# Substitutions in a minibinder against a Thermoprotei HAD family hydrolase

The binder covers a surface formed by helices and neighbouring loops on a HAD family hydrolase from Thermoprotei. The patch mixes aliphatic and aromatic side chains with several basic residues and an aspartate. The binder, 65 residues long, meets it mainly with its third strand, a loop and its second helix.

Target sequence: MFLCRNQVNDVYEVLRRNSYVLDFDGVLVHRFPQVMDSLSARKELAKAMIEYGFSVDEIKNYTDPYDLIKLCYGTWGIHDKFELLSNILKRYEVYAIPKVVVDLRAGELLETLIRKGKNVYISSLQSSSIIYFFLKKLRVPLDKVRVCGRDAGGRPKPYPDQLIGLVGEDSVVIGDSLTDGYLARNINSRFIGLDTGGYTCYELCDVGAVAVFSSVDELLNYI

Starting binder: MKVTKKGLYIDGKLIIPAKDEEDKKELEEILEKYFPGGKEEPKDIDESVLDFFDELWDLSERQRR

Computed backbone of the complex, before any changes:
């Protein structure tokens, strides 16, 4: 565990909160961008976005299909054009399913939180179909988890849209990216980082992480 | 979509490897079950497509054992 200028008791205070907002990629499953045909996904999204009115200059700086999706809903919101692009990306996500790795402790994490009576939310840039697919494989009672995927309505993270009225100060966001830190800020929550997404512990601390864990296995020692 | 000695290919990319002839036969059976006579890739993701990938996931998990 890397402490971001915090004490161990600050970590326990945050983890005792009643609502948990969990990222999907880098927390419950791994290697999605690595096993997905992200180059083809990015190419197809870019072509559609240009046809819909984005300039080449706006798009050329983003090499990751998820950055293009974020640019889309950041610019246009979630109306019909966003839904078309989201469905393009969904095909690539579904084709990647057989290669995706479930975290060895994902089932235990979710079971532990549910058993402790926590309110559990999944906040992800993945489509809800993918999230539900893996929650079923993990044998999670689907009425015990709220899924806030890319297509759940309202703008996805880091915007607070999907979580307004549901979570606030008595919550913790757990994720592996800067987007999760910004989400935590935008919903007046706290952030616990995971070292699974290619960001340094210092980068995660800079966006407000209380601590950074190396894995869900390590995190479970504190829950 | 096609099955070769190496495994199941979708859009020219290997999605699931076949470790042996038994894997290859199982992949062929799954492909025929959901896409009879099938060379066409799905245009839309519906429940049938997700069920196809559910069976592919189960095979992939058995390979990891």
């Amino acid at each position: 565990m890397f402490l971001c200028r915090n004490q161990v008791n600050d970590v326990y205070e945050v983890l005792r909160r009643n609502s948990y907002v969990l990222d999907f990629d880098g927390v419950l499953v791994h290697r999605f961008p690595q096993v997905m045909d992200s180059l083809s996904a990015r190419k197809e999204l870019a072509k559609a976005m240009i046809e819909y009115g984005f300039s080449v200059d706006e798009i050329k700086n983003y090499t990751d299909p998820y950055d293009l999706i974020k640019l889309c809903y950041g610019t246009w919101g979630i109306h019909d054009k966003f839904e078309l692009l989201s469905n393009i990306l969904k095909r690539y996500e579904v084709y990647a399913i057989p290669k995706v790795v479930v975290d060895l402790r994902a089932g235990e994490l979710l079971e532990t939180l549910i058993r402790k009576g926590k309110n559990v939310y999944i906040s992800s840039l993945q489509s809800s179909s993918i999230i539900y697919f893996f929650l079923k494989k993990l044998r999670v009672p689907l009425d015990k988890v709220r899924v806030c995927g890319r297509d759940a309505g309202g703008r996805p993270k880091p915007y607070p849209d999907q979580l307004i009225g549901l979570v606030g100060e008595d919550s913790v966001v757990i994720g592996d990216s800067l987007t999760d830190g910004y989400l935590a800020r935008n919903i007046n929550s706290r952030f616990i980082g995971l070292d699974t997404g290619g960001y340094t512990c210092y980068e995660l601390c800079d966006v407000g992480a209380v601590a950074v864990f190396s894995s869900v296995d390590e995190l479970l020692n504190y829950i | 979509m096609k099955v070769t000695k190496k495994g199941l290919y979708i859009d020219g990319k290997l999605i699931i490897p076949a470790k042996d002839e038994e894997d290859k036969k199982e992949l062929e059976e799954i492909l025929e079950k959901y896409f009879p006579g099938g060379k066409e890739e799905p245009k839309d993701i519906d429940e049938s497509v997700l069920d196809f990938f559910d069976e592919l996931w189960d095979l992939s998990e058995r390979q990891r054992r």

All structures and binding outcomes here are computed, not measured. Each variant is built on the running best, initially the starting binder, and its substitutions are carried forward only if it is predicted to bind better.

## 1. K13L+F53L

Binder K13, on the third strand, forms a salt bridge with target D37. F53, on the second helix, lies against target V94, Y95, I97 and P98. It would seem from the prediction that K13L+F53L leaves affinity for the target lower.

L13 still touches D37 but cannot pair with its charge, and L53 reaches only V94 and P98. Binder P42 and L50 also lose contact, although E41 gains a salt bridge to target R91. Either substitution could be responsible.

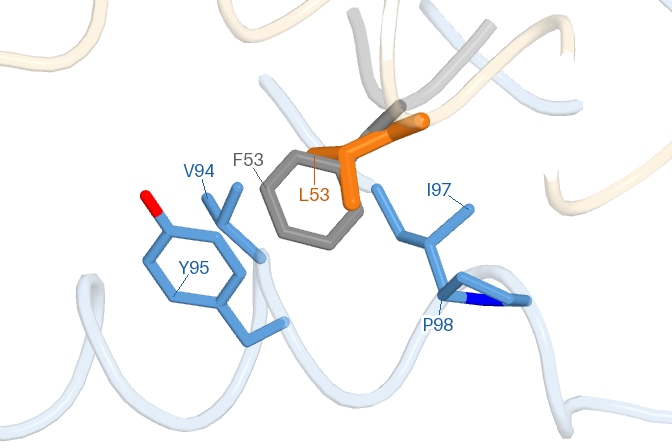
F53L beside target V94, Y95, I97 and P98, with the old side chain gray, the new one orange and target residues blue. Throughout, dashed lines are the polar contacts of just the one model drawn; some don't hold up in repeat predictions, and the text doesn't count them.

## 2. I45Y

Binder I45 sits in the loop, against target K90, R91 and V94. I45Y is predicted to disfavor binding to the target.

The tyrosine keeps R91 and V94 but misses K90, and binder P42 comes away from target Y95. A long aromatic side chain probably fits less well here than the compact isoleucine.

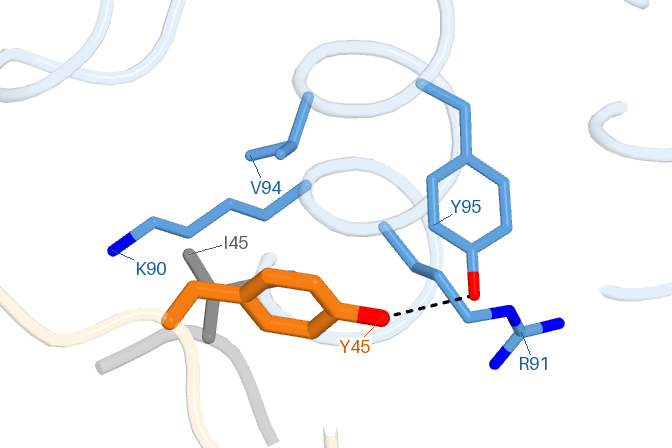
I45Y with target K90, R91, V94 and Y95.

## 3. I16Y+F53H

Binder I16, on the third strand, touches target P98, while F53 spans target V94, Y95, I97 and P98. Predicted affinity after I16Y+F53H stands below that of the running best.

Y16 keeps P98, but H53 holds only V94 and Y95. Among other shifts, the backbone hydrogen bond from binder L14 to target K99 disappears. A polar ring may suit this hydrophobic patch poorly, or the tyrosine may displace the strand; the variant cannot separate the two.

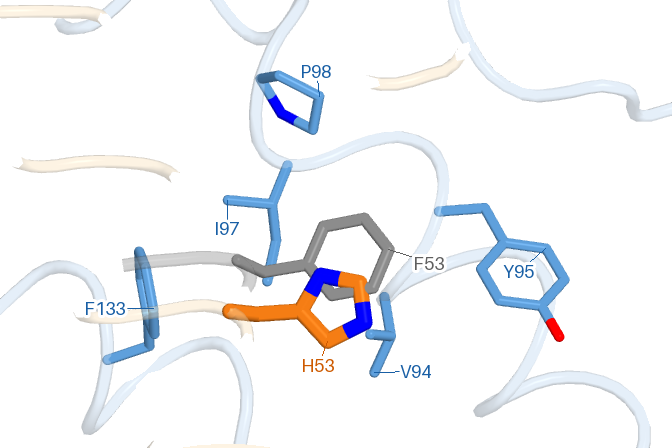
F53H with target V94, Y95, I97, P98 and F133.

## 4. D54S

Binder D54, on the second helix, touches target F133 and forms a salt bridge with target K137. Following D54S, the modelled complex is much more stable, and this variant becomes the running best.

Serine keeps F133 and replaces the salt bridge with hydrogen bonds to K137, including one involving backbone. Binder W57 gains a hydrogen bond to the backbone of target V100, and R64 trades its bond to target P98 for contact with V101. A small neutral residue plausibly lets the helix settle better, and is easier to shield from water beside a phenylalanine. Binder D58 still offers K137 a countercharge.

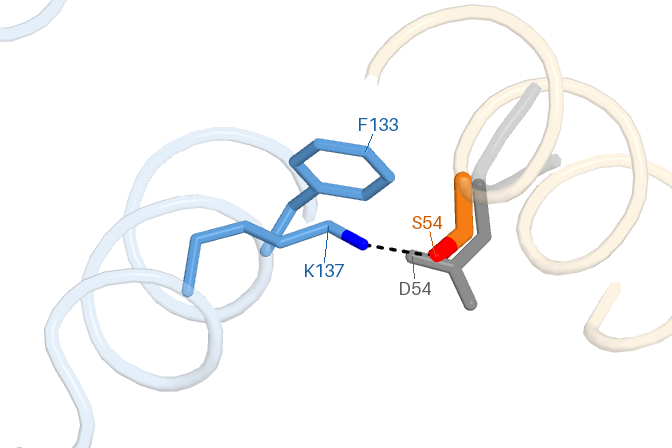
D54S with target F133 and K137.

## 5. R64G

Near the binder's C-terminus, R64 hydrogen-bonds to the backbone of target V100 and rests against V101. R64G would seem to leave predicted affinity lower.

Glycine makes no lasting contact, and binder W57 loses its bond to V100. Neighbouring R65 steps in, bonding to the target backbone at P98 and V100, but apparently does not make up the loss. Glycine may also loosen the end of the helix.

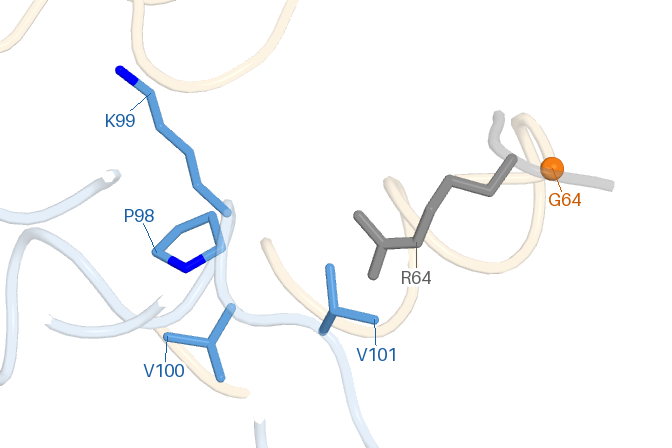
R64G with target P98, K99, V100 and V101.

## 6. P42K+R64F

Binder P42, in the loop, only grazes target Y95, while R64 engages target V100 and V101. In the model, P42K+R64F disfavors binding.

Neither new side chain holds a steady contact. Binder L56 and W57 come away from target P98, and W57 loses its V100 bond. Phenylalanine cannot supply arginine's hydrogen bonds, which fits variant 5, but removing the proline may contribute too.

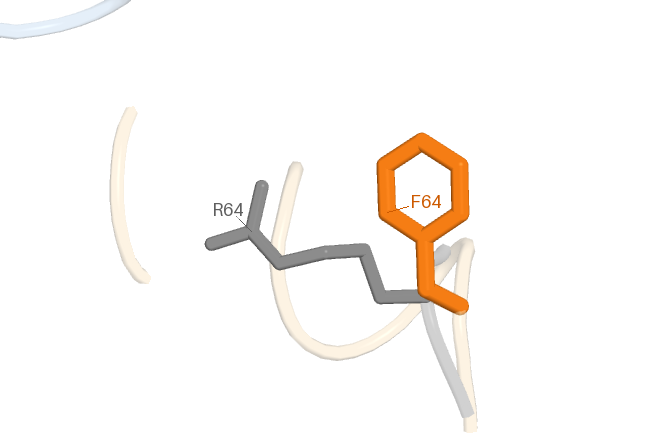
R64F, with the old binder laid onto the new pose and no target residue close enough to be drawn.

## 7. F53L

In the running best, binder F53 contacts target V94, Y95 and P98. Computed affinity after F53L, this time alone, stands below that of the running best.

Leucine touches the same residues and I97 as well, while binder L50 loses target V94. The contacts do little to explain the drop. The broad, flat phenyl ring probably fills this surface more closely.

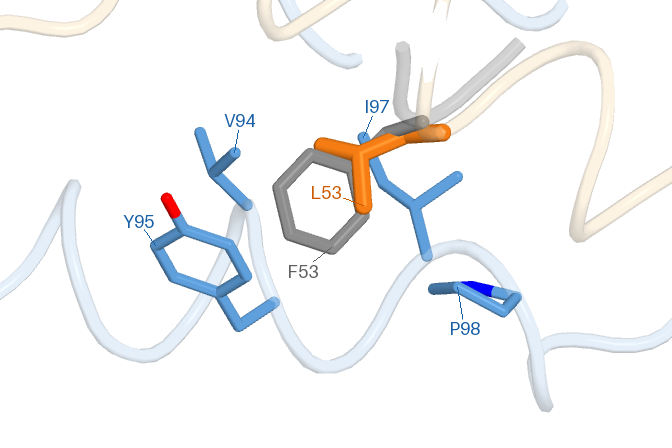
F53L with target V94, Y95, I97 and P98.

## 8. K13P

Binder K13 lies against target D37 and pairs with its charge. Following K13P, the complex is predicted to be far less stable.

Proline has no persistent contact with the target. Farther away, binder W57 loses its bond to target V100 and R64 leaves V101. Besides removing the salt bridge, proline lacks a backbone NH and may distort the strand, so charge need not be the whole explanation.

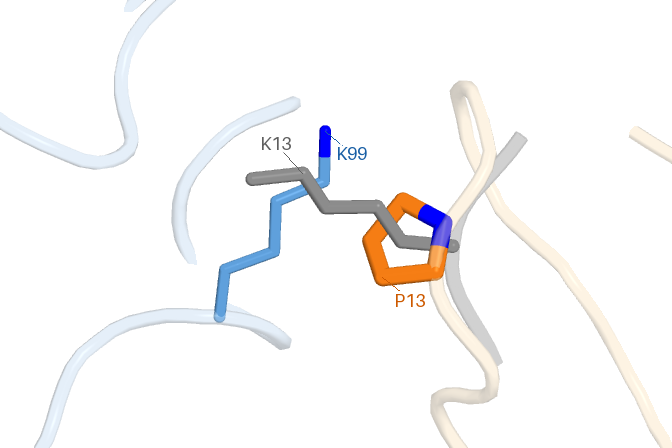
K13P near target K99, with the old binder laid onto the new pose.

## 9. I16V+E41D

Binder I16 touches target P98, and E41, in the loop, just brushes target Y95. It would seem that I16V+E41D leaves modelled affinity higher, and both substitutions join the running best.

The shorter side chains keep much the same contacts. Binder R64 regains its hydrogen bond to the backbone of P98, although D11 moves near the like-charged target D37. A small adjustment in how the binder sits may explain the gain, and neither substitution can be credited alone.

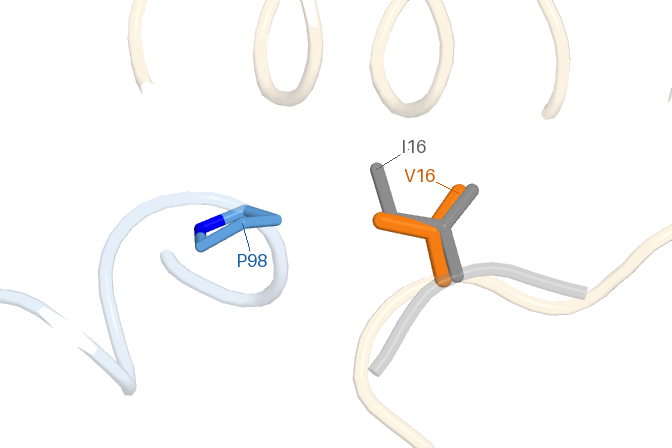
I16V with target P98.

## 10. S54D+S60L

Binder S54 touches target F133 and hydrogen-bonds to K137. S60, farther along the helix, touches target P98 and bonds to its backbone. S54D+S60L is expected to disfavor binding.

D54 restores the salt bridge to K137 but leaves F133, and L60 touches P98 without a hydrogen bond. Binder L56, W57 and R64 all lose interactions with target P98 or V100. Undoing variant 4 could account for the result, though leucine's bulk may also hold the helix away.

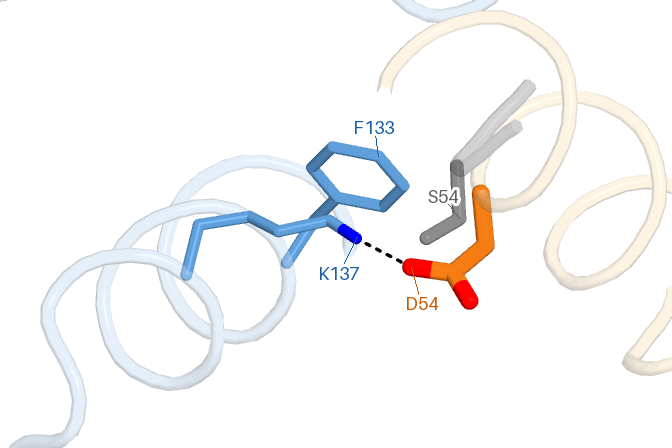
S54D with target F133 and K137.

## 11. F53I

Binder F53 covers target V94, Y95, I97 and P98. Predicted affinity after F53I falls below that of the running best.

Isoleucine keeps these neighbours and adds target F133, and binder D11 finds a salt bridge with target R91. However, binder S54 loses its backbone hydrogen bond with target K137. As with leucine, touching the same residues seems not to reproduce the ring's fit, and a β-branched residue is also less comfortable in a helix.

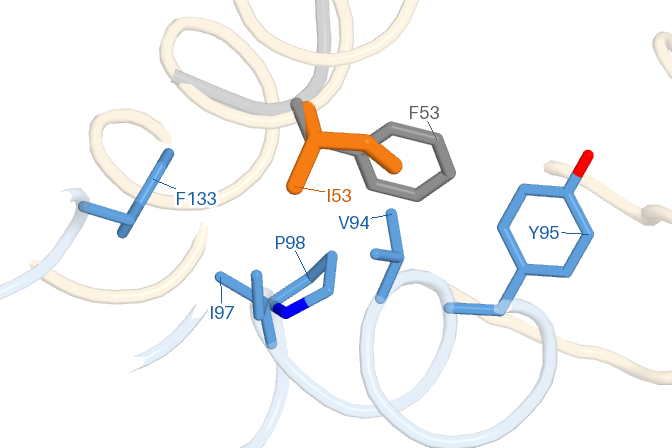
F53I with target V94, Y95, I97, P98 and F133.

## 12. S60A

Binder S60 rests against target P98 and hydrogen-bonds to its backbone. Following S60A, the computed complex is more stable, and A60 is carried forward.

Alanine keeps the P98 contact and gives up the hydrogen bond, with no changes elsewhere. The contacts do not explain the gain. Alanine favors helix formation and presents a small nonpolar face to the proline, which may be worth more than a bond that competes with water.

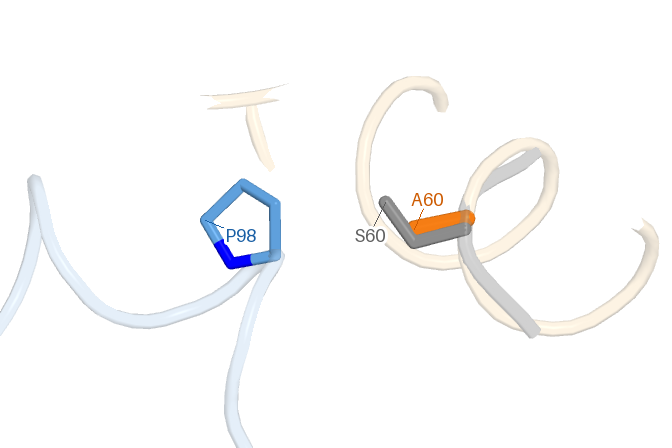
S60A with target P98.

## 13. I15E

Binder I15, on the third strand, leans on target P98. The prediction suggests that I15E leaves affinity lower.

Glutamate forms a salt bridge with target K99 but gives up P98. An exposed charge pair probably repays less than hydrophobic cover of the proline ring.

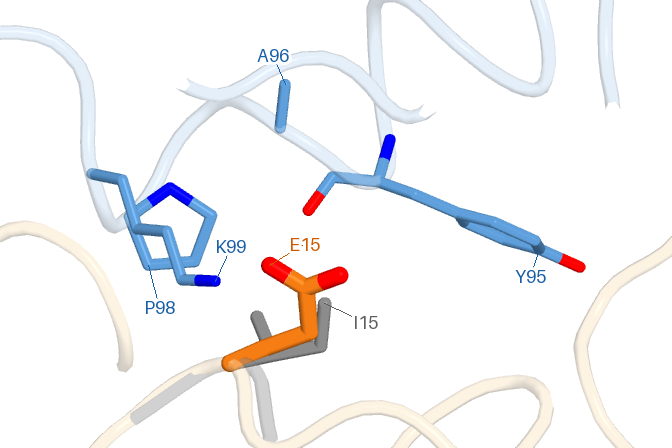
I15E with target Y95, A96, P98 and K99.

## 14. I45W

Binder I45 nestles against target K90, R91 and V94. I45W is predicted to disfavor binding strongly.

Tryptophan keeps K90 and V94 but loses R91. Binder P42 loses both its side-chain contact and its backbone hydrogen bond with target Y95, which I15 now touches. Tyrosine at 45 also separated P42 from Y95, suggesting that large rings push this loop out of place.

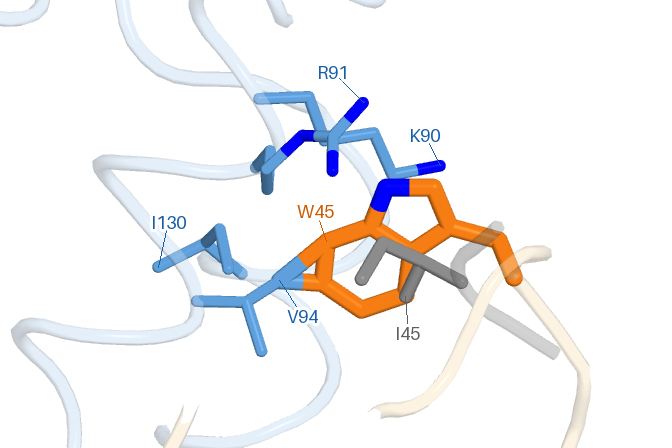
I45W with target K90, R91, V94 and I130.

## 15. F53D

Binder F53 sits on the patch formed by target V94, Y95, I97 and P98. Predicted affinity after F53D stands far below that of the running best.

The model no longer places the binder reliably, so no new contacts can be assigned. Aspartate removes the ring and would bring a charge onto a largely nonpolar surface, a likely reason for the size of the drop.

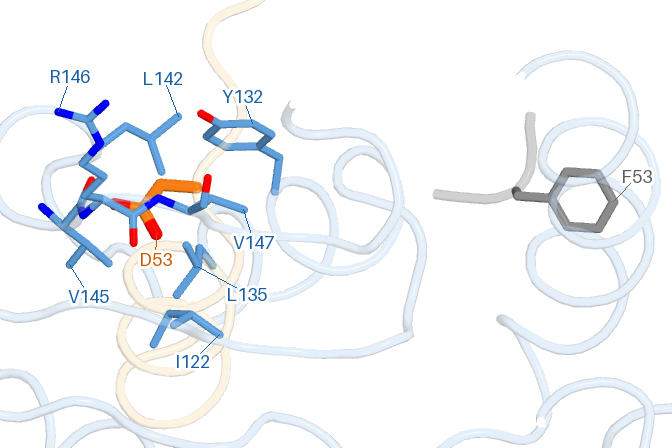
F53D, with the variant laid onto the earlier design's pose and target I122, Y132, L135, L142, V145, R146 and V147 drawn.

## 16. L56I

Binder L56, on the second helix, touches target P98. Following L56I, the modelled complex is less stable.

Isoleucine still reaches P98, but binder A60, one turn along, no longer does. Branching nearer the backbone may shift how the helix lies on the proline.

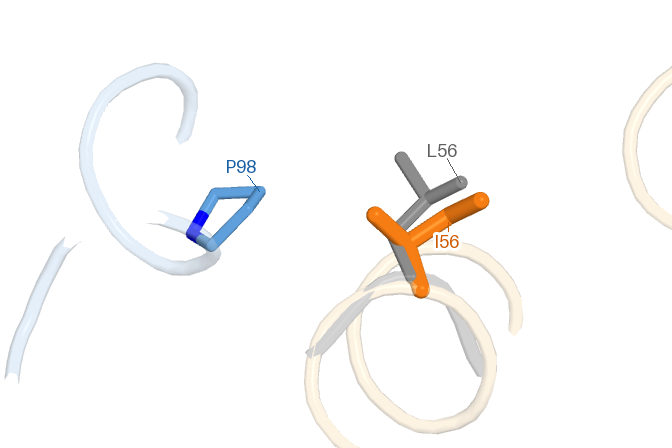
L56I with target P98.

## 17. W57K

Binder W57 contacts target I97, P98, V102, F133, F134 and K137, and hydrogen-bonds to the backbone of V100. It would seem that W57K leaves predicted affinity much lower.

No dependable binding arrangement emerges. A flexible lysine is unlikely to fill the hydrophobic pocket as the indole does, and its charge would lie near target K137.

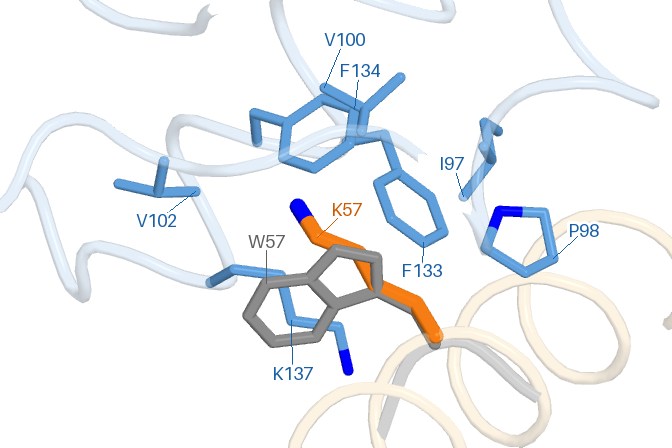
W57K, with the variant laid onto the earlier design's pose and target I97, P98, V100, V102, F133, F134 and K137 drawn.

## The resulting design

The best design overall is variant 12, which carries I16V+E41D+D54S+S60A. It is predicted to bind much better than the starting binder, and its interface is modelled with confidence.

Final binder: MKVTKKGLYIDGKLIVPAKDEEDKKELEEILEKYFPGGKEDPKDIDESVLDFFSELWDLAERQRR

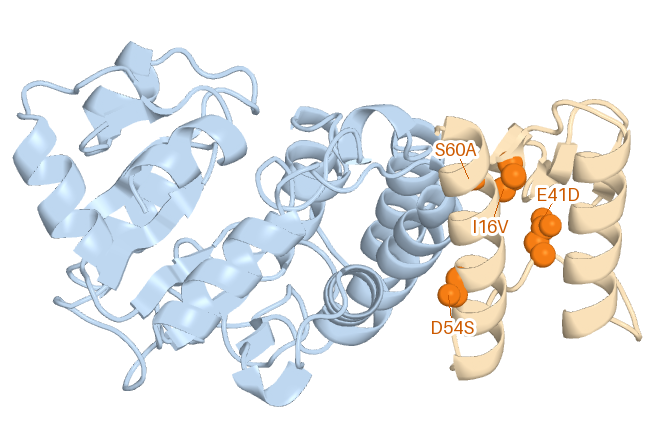
The whole final complex, with the target pale blue, the binder pale orange and side chains that differ from the start as orange spheres.

## What this target wants

The predictions favor an aromatic core on the binder's second helix: F53 across target V94, Y95, I97 and P98, and W57 in the pocket lined by target I97, V102, F133 and F134. Beside these they favor small residues, with serine at 54 hydrogen-bonding to target K137 and alanine at 60 against target P98. Binder I15, V16 and L56 complete the nonpolar cover of that proline, though V16's benefit is seen only together with D41.

At the edges, the models prefer a compact isoleucine at binder position 45, lysine at 13 opposite target D37, and arginine at 64 bonding to the target backbone at P98 and V100.

They disfavor charge at binder positions 53 and 57, aliphatic replacements for F53, large rings at 45, proline at 13, isoleucine at 56 and glycine at 64. A salt bridge is not automatically a gain: at binder positions 15 and 54, a neutral side chain is predicted to serve better than an acid paired with a target lysine.